The starting design is a 69-residue minibinder that lays a four-stranded sheet against a serine aminopeptidase S33 domain-containing protein from the Patescibacteria group. None of these binders has been made or assayed, so every structure and effect on binding is a prediction.

Target: MEKTIKIPLKNSKNIYGILRGDLSSPLIIFVHGFTGHKNEHQFFNAARFFEDKGFSTFRFDLYGWEEDARKLEDCTLSLHGQDLDRVVDFFRKEGVEKLFVVGHSFGGVTVLLSKKKDFDAMVLWEASDNPSKVTKSKYVTELDKYYVTAEASYGFTIGKEMFEETQTLNPRDLIKKINKPSLVVVAGNGELVDGGKKFFKNANEPKKFVVIPNATHCFDEDGAEENLFQETLAWFNKFV

Starting design: GFSEEELAQARRMAEQAKRQIREKGLAEDSDYLNISPKRMDNGKLYVVLVTRKYAFFYFPTGKLVIIPR

Modelled complex:
Amino acid sequence: MEKTIKIPLKNSKNIYGILRGDLSSPLIIFVHGFTGHKNEHQFFNAARFFEDKGFSTFRFDLYGWEEDARKLEDCTLSLHGQDLDRVVDFFRKEGVEKLFVVGHSFGGVTVLLSKKKDFDAMVLWEASDNPSKVTKSKYVTELDKYYVTAEASYGFTIGKEMFEETQTLNPRDLIKKINKPSLVVVAGNGELVDGGKKFFKNANEPKKFVVIPNATHCFDEDGAEENLFQETLAWFNKFV
Amino acid sequence: GFSEEELAQARRMAEQAKRQIREKGLAEDSDYLNISPKRMDNGKLYVVLVTRKYAFFYFPTGKLVIIPR
């Protein structure tokens, strides 16, 4: 059964997420990518797959539509790392003993920006190795903000601090600071195979690198999500 | 959210923007993929109009900012 969880932030803002399963089970937290949300198909389907395998799952919005949710324009990459730390702390206080994290795309950068790193293992799904490519943008003087010009997007506006972070952060260096078991997963027909190899090279042991055949960035292809979930399951089962 | 008054203001701004865009030869009414109201940090409304080739930002001062996509 699914429950909506509201986790307080500062300034009367809240993180909204969905818990599926029982907190007596090991918990997997899913972190969405840029312009994404908690209910994208890979997370919606993962919640059901992993519940059937004896896990609980939590997926949450880094920014959202609720009046009391943080808006994307007010986010920074550093704040997203702090948000993950707060979500992890919330579930540790609820008594979760085994806690895992999965970051997809730009959500992988969020995992790597966690300061507390209070998770027992992590998996990166098509994690972004160069944030500046994801946030190609143009400055709008009247707003003092950046309009994201990403292909086929109606565009979003991001603040100057987030823009500057995307120009200076090197996620491949950030992974060097993670002393937790790390699985790096890439889509074989995607653009991030080389980036994933660099993440894997820089990761600490225990580590593993996996390529999902015939898959692209969101794993839409027949059988791709199943392969992705089975590889992720095999990894996390080592650390339960 | 936006109040009814704010939505009415945004519609007026969008029509003003469309007029300027047509005068510049950059789009016709059928070219718009999205038109949406937005709020500046100071609380004032602006409008974003999107075509295949451009994003247009129209501000309460009457200024039209044109961003190639």
């Amino acid at each position: 059964m699914e429950k909506t969880i509201k986790i307080p932030l500062k300034n009367s803002k809240n993180i909204y997420g969905i818990l599926r399963g029982d907190l007596s089970s090991p918990l997997i937290i899913f972190v969405h990518g840029f312009t994404g949300h908690k209910n994208e198909h890979q997370f919606f389907n993962a919640a059901r797959f992993f519940e059937d395998k004896g896990f609980s799952t939590f997926r949450f919005d880094l920014y959202g539509w609720e009046e009391d949710a943080r808006k994307l324009e007010d986010c920074t990459l550093s704040l997203h790392g702090q948000d993950l730390d707060r979500v992890v702390d919330f579930f540790r206080k609820e008594g979760v003993e085994k806690l895992f994290v999965v970051g997809h795309s730009f959500g992988g950068v969020t995992v790597l920006l966690s300061k507390k790193k209070d998770f027992d293992a992590m998996v990166l799904w098509e994690a972004s190795d160069n944030p500046s490519k994801v946030t190609k943008s143009k400055y709008v003087t009247e707003l003092d903000k950046y309009y994201v010009t990403a292909e086929a997007s109606y565009g979003f506006t991001i603040g100057k601090e987030m823009f500057e972070e995307t120009q200076t952060l090197n996620p491949r260096d950030l992974i060097k600071k993670i002393n937790k078991p790390s699985l790096v997963v890439v889509a074989g027909n995607g653009e991030l195979v080389d980036g994933g190899k660099k993440f894997f090279k820089n990761a600490n042991e225990p580590k593993k690198f996996v390529v999902i055949p015939n898959a692209t960035h969101c794993f839409d292809e027949d059988g791709a999500e199943e392969n992705l979930f089975q590889e992720t399951l095999a990894w996390f089962n080592k650390f339960v | 959210g936006f109040s009814e008054e704010e939505l009415a203001q945004a519609r007026r701004m969008a029509e003003q923007a469309k007029r300027q865009i047509r005068e510049k030869g950059l789009a016709e009414d059928s070219d718009y993929l999205n038109i949406s109201p937005k709020r500046m940090d100071n609380g004032k409304l602006y409008v974003v109009l999107v075509t295949r080739k451009y994003a247009f930002f129209y501000f309460p001062t009457g200024k039209l900012v044109i961003i190639p996509r």

In the middle of the interface, the binder's A55, F57 and I67 gather around target Y147, with F57 also reaching V140 and L143. Binder M40, Y46 and F59 add to the cover over L143. Binder L33, N34 and V50 rest against Y154 in a target loop, where R69 hydrogen-bonds to the backbone of S153. Binder K63 forms a salt bridge with target E142, and D41 forms one with target K145 while lying near the like-charged E73. Throughout, residues numbered above 69 belong to the target.

## Design 1: Fourth strand and tail

K63F/V65A/R69M is predicted to bind far more weakly than the start, which remains the incumbent. Phenylalanine at 63 still lies against target E142 but cannot form a salt bridge. Methionine at 69 rests on target T149, giving up the hydrogen bond to S153, and position 65 only grazes E142 before and after. The two lost polar interactions are plausible causes, though their effects cannot be separated.

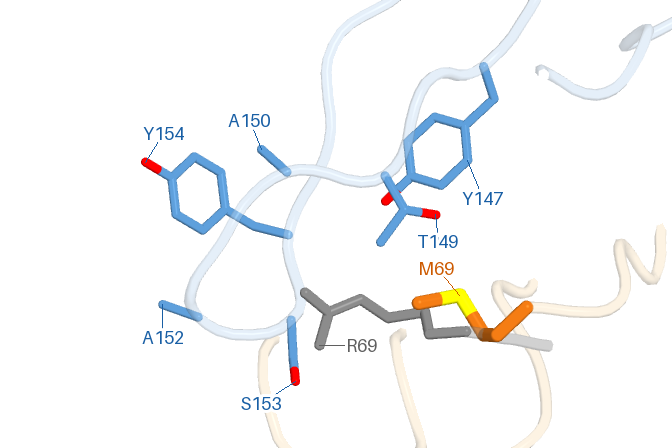
R69M near target T149, S153 and Y154, with the old side chain gray, the new one orange and target residues blue. Here and below, any dashes link polar atoms that lie close in one sampled model; the description keeps to bonds found in a majority of the models.

## Design 2: Positions 57, 67 and 69

F57Q/I67A/R69S is strongly disfavored by the calculation, which finds no reliable placement for the binder. In the incumbent, F57 and I67 both cover target Y147. A polar glutamine and a small alanine would offer that ring much less nonpolar surface, but without a trustworthy structure this is only an inference.

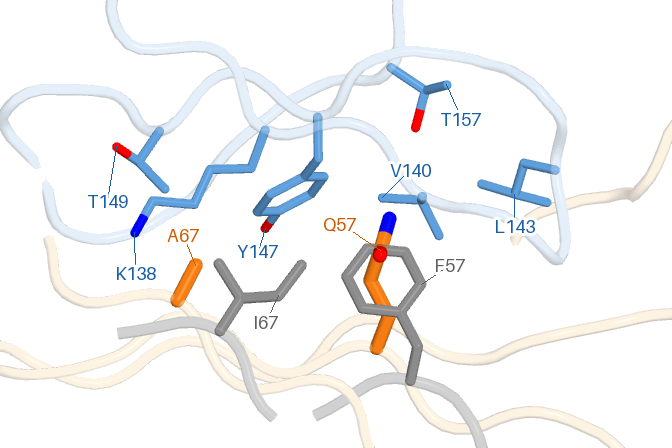
F57Q and I67A with target K138, V140, L143 and Y147.

## Design 3: Third strand and both ends

G1S/F57L/P68A ranks higher and becomes the incumbent. Leucine at 57 keeps target V140 and Y147 but no longer reaches L143, which binder M40 also leaves. The binder's end engages more closely: V65 meets target K138, and I66 and R69 gain backbone hydrogen bonds to K138 and K136. Position 1 makes no lasting contact, and A68 only brushes the target. A smaller residue at 57 may let the sheet settle differently, although the three swaps share the result.

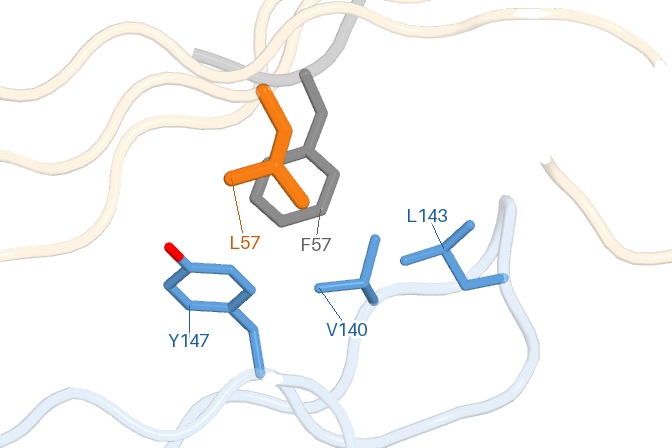
F57L with target V140, L143 and Y147.

## Design 4: Proline at 68

A68P leaves predicted binding essentially unchanged, and the incumbent keeps its alanine. Either residue only skims target T149. Since this reversal costs little, P68A is unlikely to explain the preceding gain, which leaves F57L a likelier source than the noncontacting G1S.

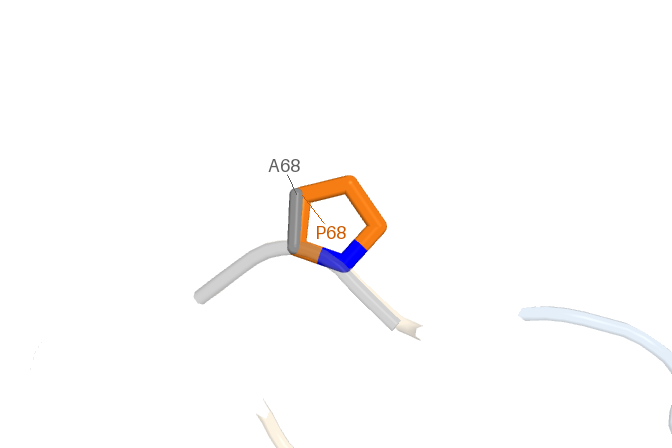
A68P, with no target residue near enough to draw.

## Design 5: Positions 46, 59 and 66

Y46L/F59W/I66V is much less likely to bind, by the model. Leucine at 46 still meets target L143. Tryptophan at 59 retains E142 and L143 but loses the incumbent's contact with V140, while position 66 loses its backbone bond to target K138. A new salt bridge from binder K38 to target E73 does not compensate. The bulkier ring may shift the sheet, but no single swap can be blamed.

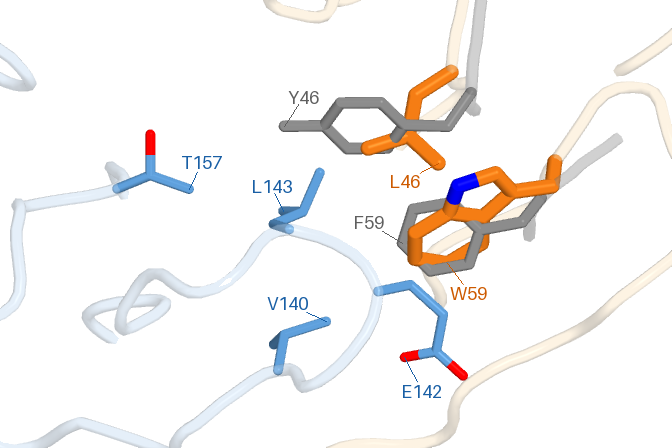
F59W and Y46L with target V140, E142 and L143.

## Design 6: Second strand and tail

Y46M/A68E/R69E is predicted to diminish binding. Methionine preserves the contact from 46 to target L143, and E68 finds no stable partner. Where R69 packs against target T149 and bonds to K136 and S153, glutamate makes only glancing contacts. It cannot donate a side-chain hydrogen bond to a backbone carbonyl, and the added negative charge may sit poorly near target E151.

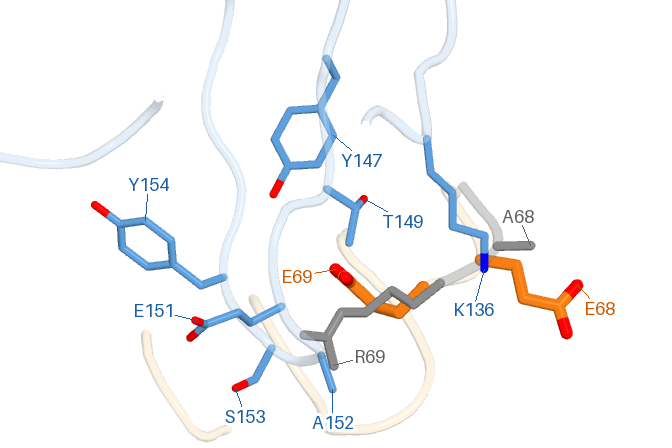
R69E and A68E with target K136, T149, E151 and S153.

## Design 7: Branched side chains

M40I/V50I/I66V ranks far below the incumbent. Position 40 moves from target E142 to L143, and position 50 trades firm contact with Y154 for a light touch on Y147 and S153. Valine at 66 keeps the backbone bond to target K138. Isoleucine usually suits a strand, so the problem may be local fit, but these modest changes do not fully explain so large a drop.

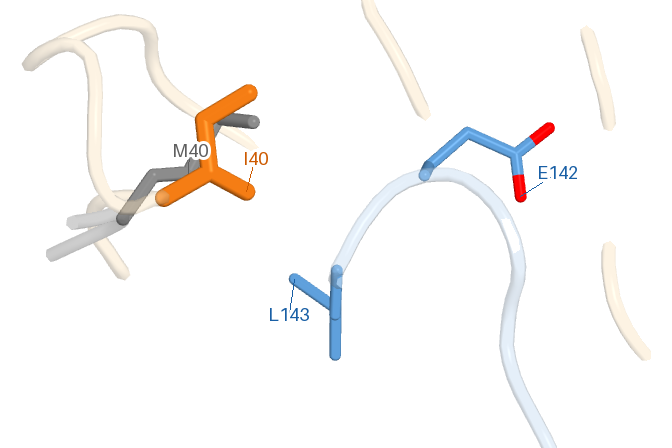
M40I with target E142 and L143.

## Design 8: Tyrosine at 55

A55Y is predicted to bind more weakly. Alanine touches only target Y147, whereas tyrosine also reaches T149, Y154 and G155 and hydrogen-bonds to the S153 backbone. Meanwhile, binder R69 loses its hold on K136 and T149, and V65 leaves K138. The ring appears to take space that the binder's tail otherwise uses, so new contacts at one position come at a cost to others.

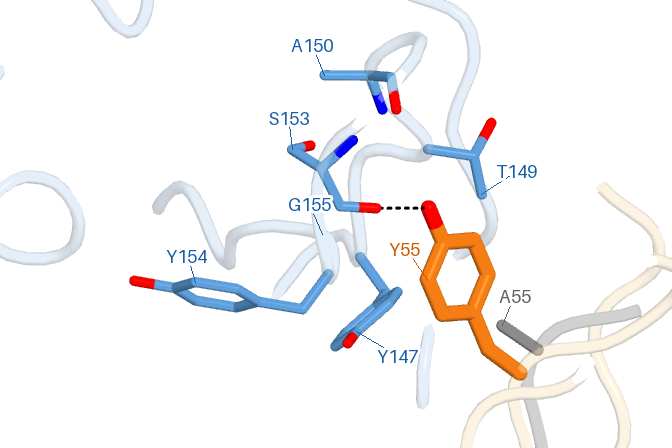
A55Y with target Y147, T149, S153, Y154 and G155.

## Design 9: Flexible side chains

L57M/I67M/R69Q is disfavored by the calculation. Both methionines retain their predecessors' contacts, and M57 adds target L143. Glutamine at 69, shorter than arginine and uncharged, loses the hydrogen bonds to K136 and S153. That is the clearest loss, although the cost of ordering two flexible methionines may contribute.

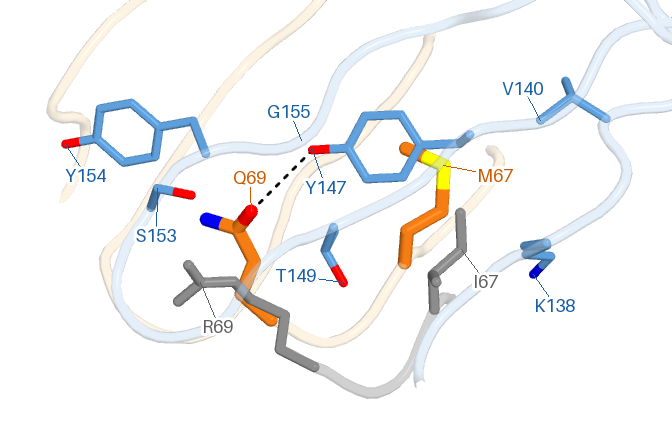
R69Q and I67M with target K138, Y147, T149 and S153.

## Design 10: Tryptophan and two amides

F59W/I67N/R69Q is far less likely to bind, by the model, and yields no dependable complex. The incumbent uses F59 to cover target V140, E142 and L143, and I67 to cover K138 and Y147. Asparagine would put a polar group into the latter contact, but F59W and R69Q have each appeared in lower-ranked designs too, so the cause is unresolved.

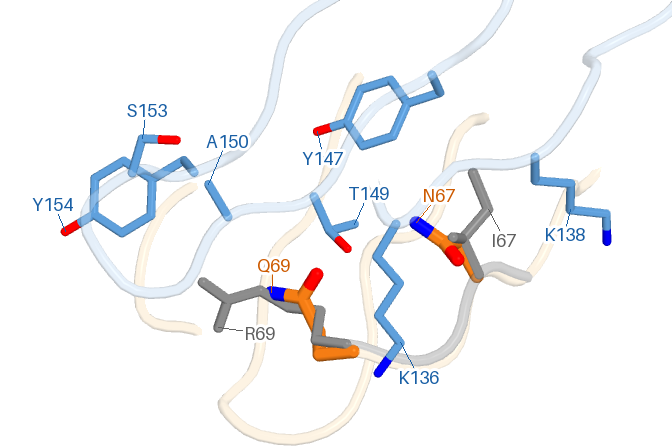
R69Q and I67N, laid onto the incumbent's pose, with target K138, Y147, T149 and S153.

## Design 11: Histidine at 41

D41H is predicted to diminish binding. Aspartate in this binder loop pairs with target K145 despite the nearby E73, while histidine makes no sustained contact. The swap removes an attraction and a repulsion together, and the outcome suggests that the salt bridge matters more.

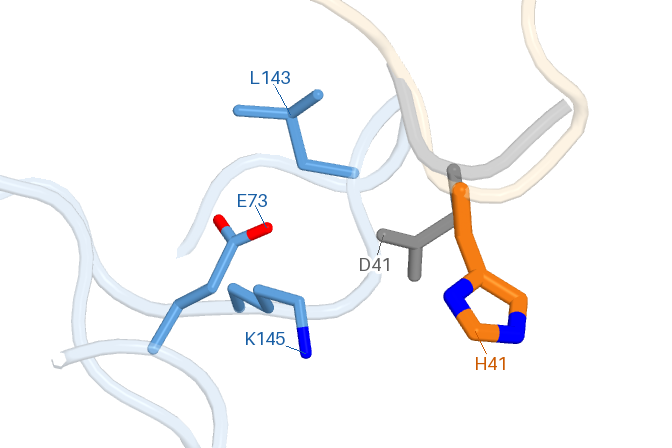
D41H with target E73, L143 and K145.

## Design 12: Positions 33, 57 and 66

L33N/L57F/I66N ranks much lower. N33 gains a hydrogen bond to the backbone of target A152, and F57 again reaches L143. However, position 66 loses its backbone bond to K138, and binder N34, F59 and V65 part from Y154, V140 and K138, respectively. Asparagine favors strands less than isoleucine does and may loosen the sheet's edge, while restoring phenylalanine may undo the earlier gain.

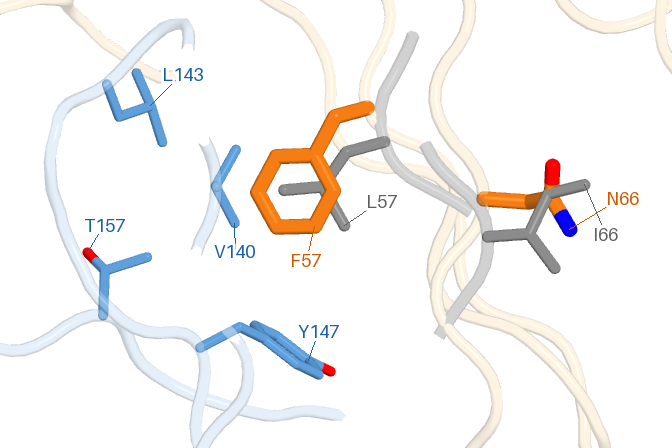
L57F and I66N with target V140, L143 and Y147.

## Design 13: Aspartate at 34

N34D makes no appreciable difference to predicted binding and is not retained. Both side chains rest against target Y154 and are almost the same shape, so this contact seems to depend little on charge.

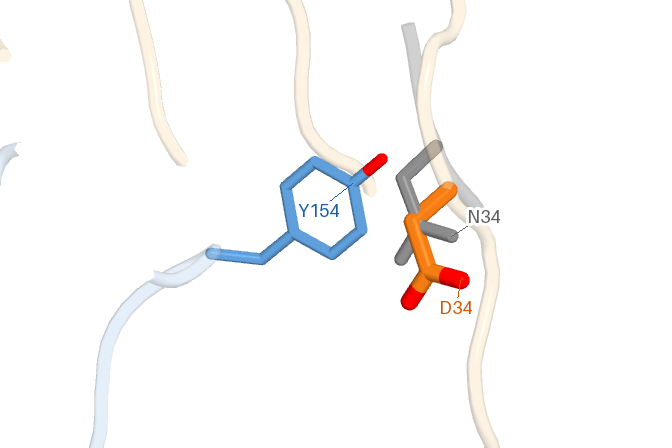
N34D with target Y154.

## Design 14: Valine at 66

I66V ranks level with the incumbent, which stays. The hydrogen bond to target K138 survives, as it comes from the binder's backbone and valine also suits a strand. The steep drops in designs 5 and 7 therefore probably arise from their other swaps, or from the combinations.

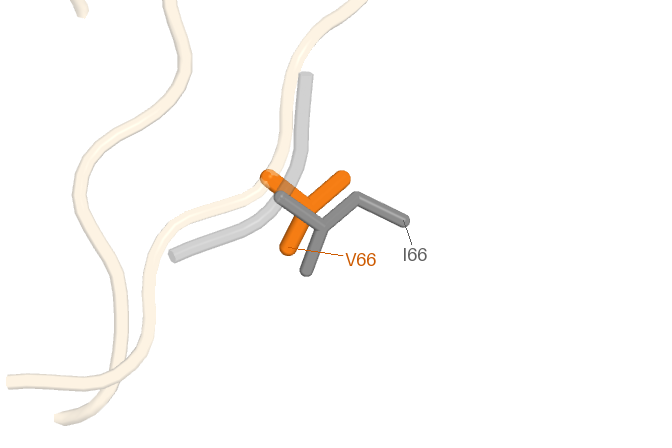
I66V, with no target residue close enough to show.

## Design 15: Aspartate at 48

V48D is predicted to bind more tightly and becomes the incumbent. Valine in the second strand scarcely reaches target Y147, but aspartate both packs against it and forms a hydrogen bond, presumably with its hydroxyl. Binder K38 now lies on target Y154 and bonds to the G155 backbone, and L33 meets S153. These gains apparently outweigh the contacts that V50, F59 and V65 lose with Y154, V140 and K138.

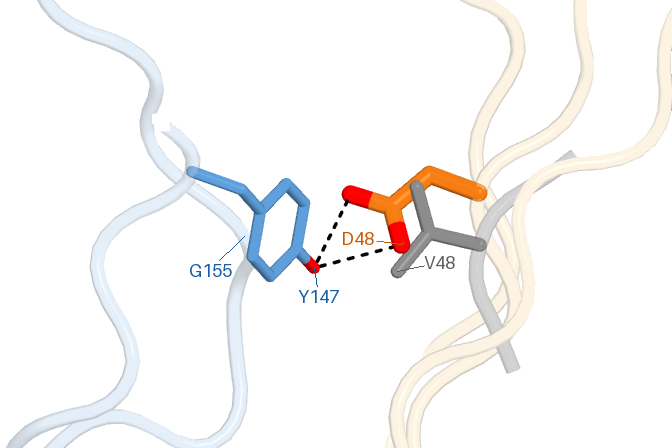
V48D with target Y147 and G155.

## Design 16: Alanine at 38

K38A is predicted to weaken binding sharply. Lysine offers a long hydrocarbon stem to target Y154 and a hydrogen bond to G155, and alanine supplies neither. Binder R39 picks up a bond to the G155 backbone, but this does not rescue the design. Lysine's combination of reach and a polar tip seems important here.

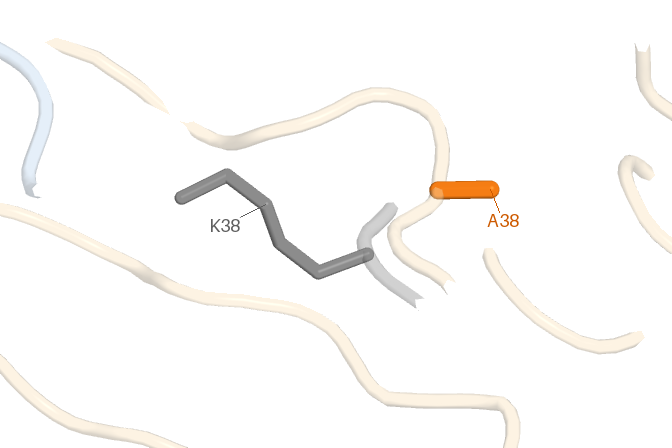
K38A, with the old binder laid onto the new pose and no target residue within drawing range.

## Design 17: Positions 38, 57 and 59

K38Y/L57M/F59Y is heavily disfavored by the calculation, with no credible bound arrangement. It replaces the lysine that holds target Y154 and G155, and alters two residues covering V140, L143 and Y147. Losing the lysine could be enough, given design 16, but the other swaps may contribute.

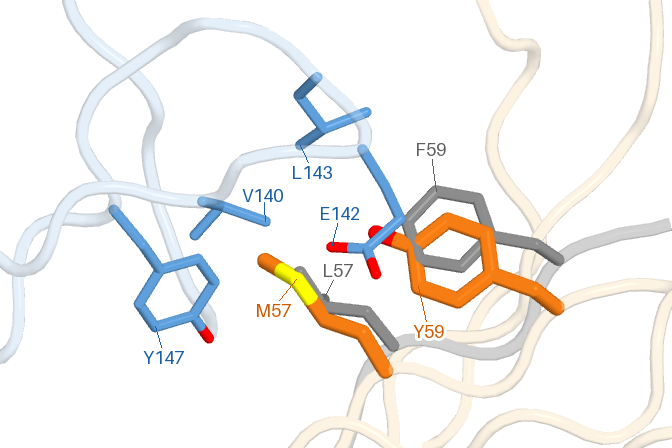
L57M and F59Y with target V140, E142, L143 and Y147.

## What the target asks of a binder

The best design is design 15, which carries G1S/V48D/F57L/P68A. It ranks far above the start, and its interface is predicted with confidence.

Final design: SFSEEELAQARRMAEQAKRQIREKGLAEDSDYLNISPKRMDNGKLYVDLVTRKYAFLYFPTGKLVIIAR

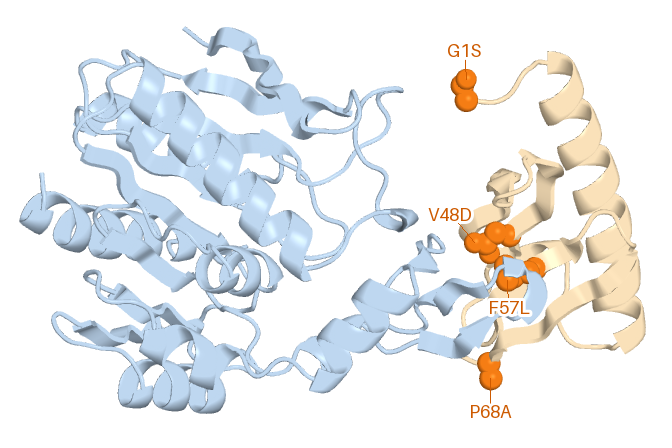
The final complex, with the target pale blue, the binder pale orange and side chains that differ from the start as orange spheres.

The predictions favor nonpolar cover for target Y147 together with a polar partner for it: a small alanine at binder position 55, leucine at 57, isoleucine at 67 and aspartate at 48. Y46 and F59 cover target L143. Single swaps support lysine at 38, for target Y154 and G155, and aspartate at 41, for target K145. The case for K63 pairing with target E142, and for R69 bonding to the target loop (now at A152), rests on combined swaps and is less certain. Positions 34, 66 and 68 tolerate the single swaps N34D, I66V and A68P.

The calculations argue against a bulky ring at 55, shortening K38 and removing the charge at 41. More tentatively, they also disfavor polar or undersized residues at 57 and 67, and rings larger than phenylalanine at 59.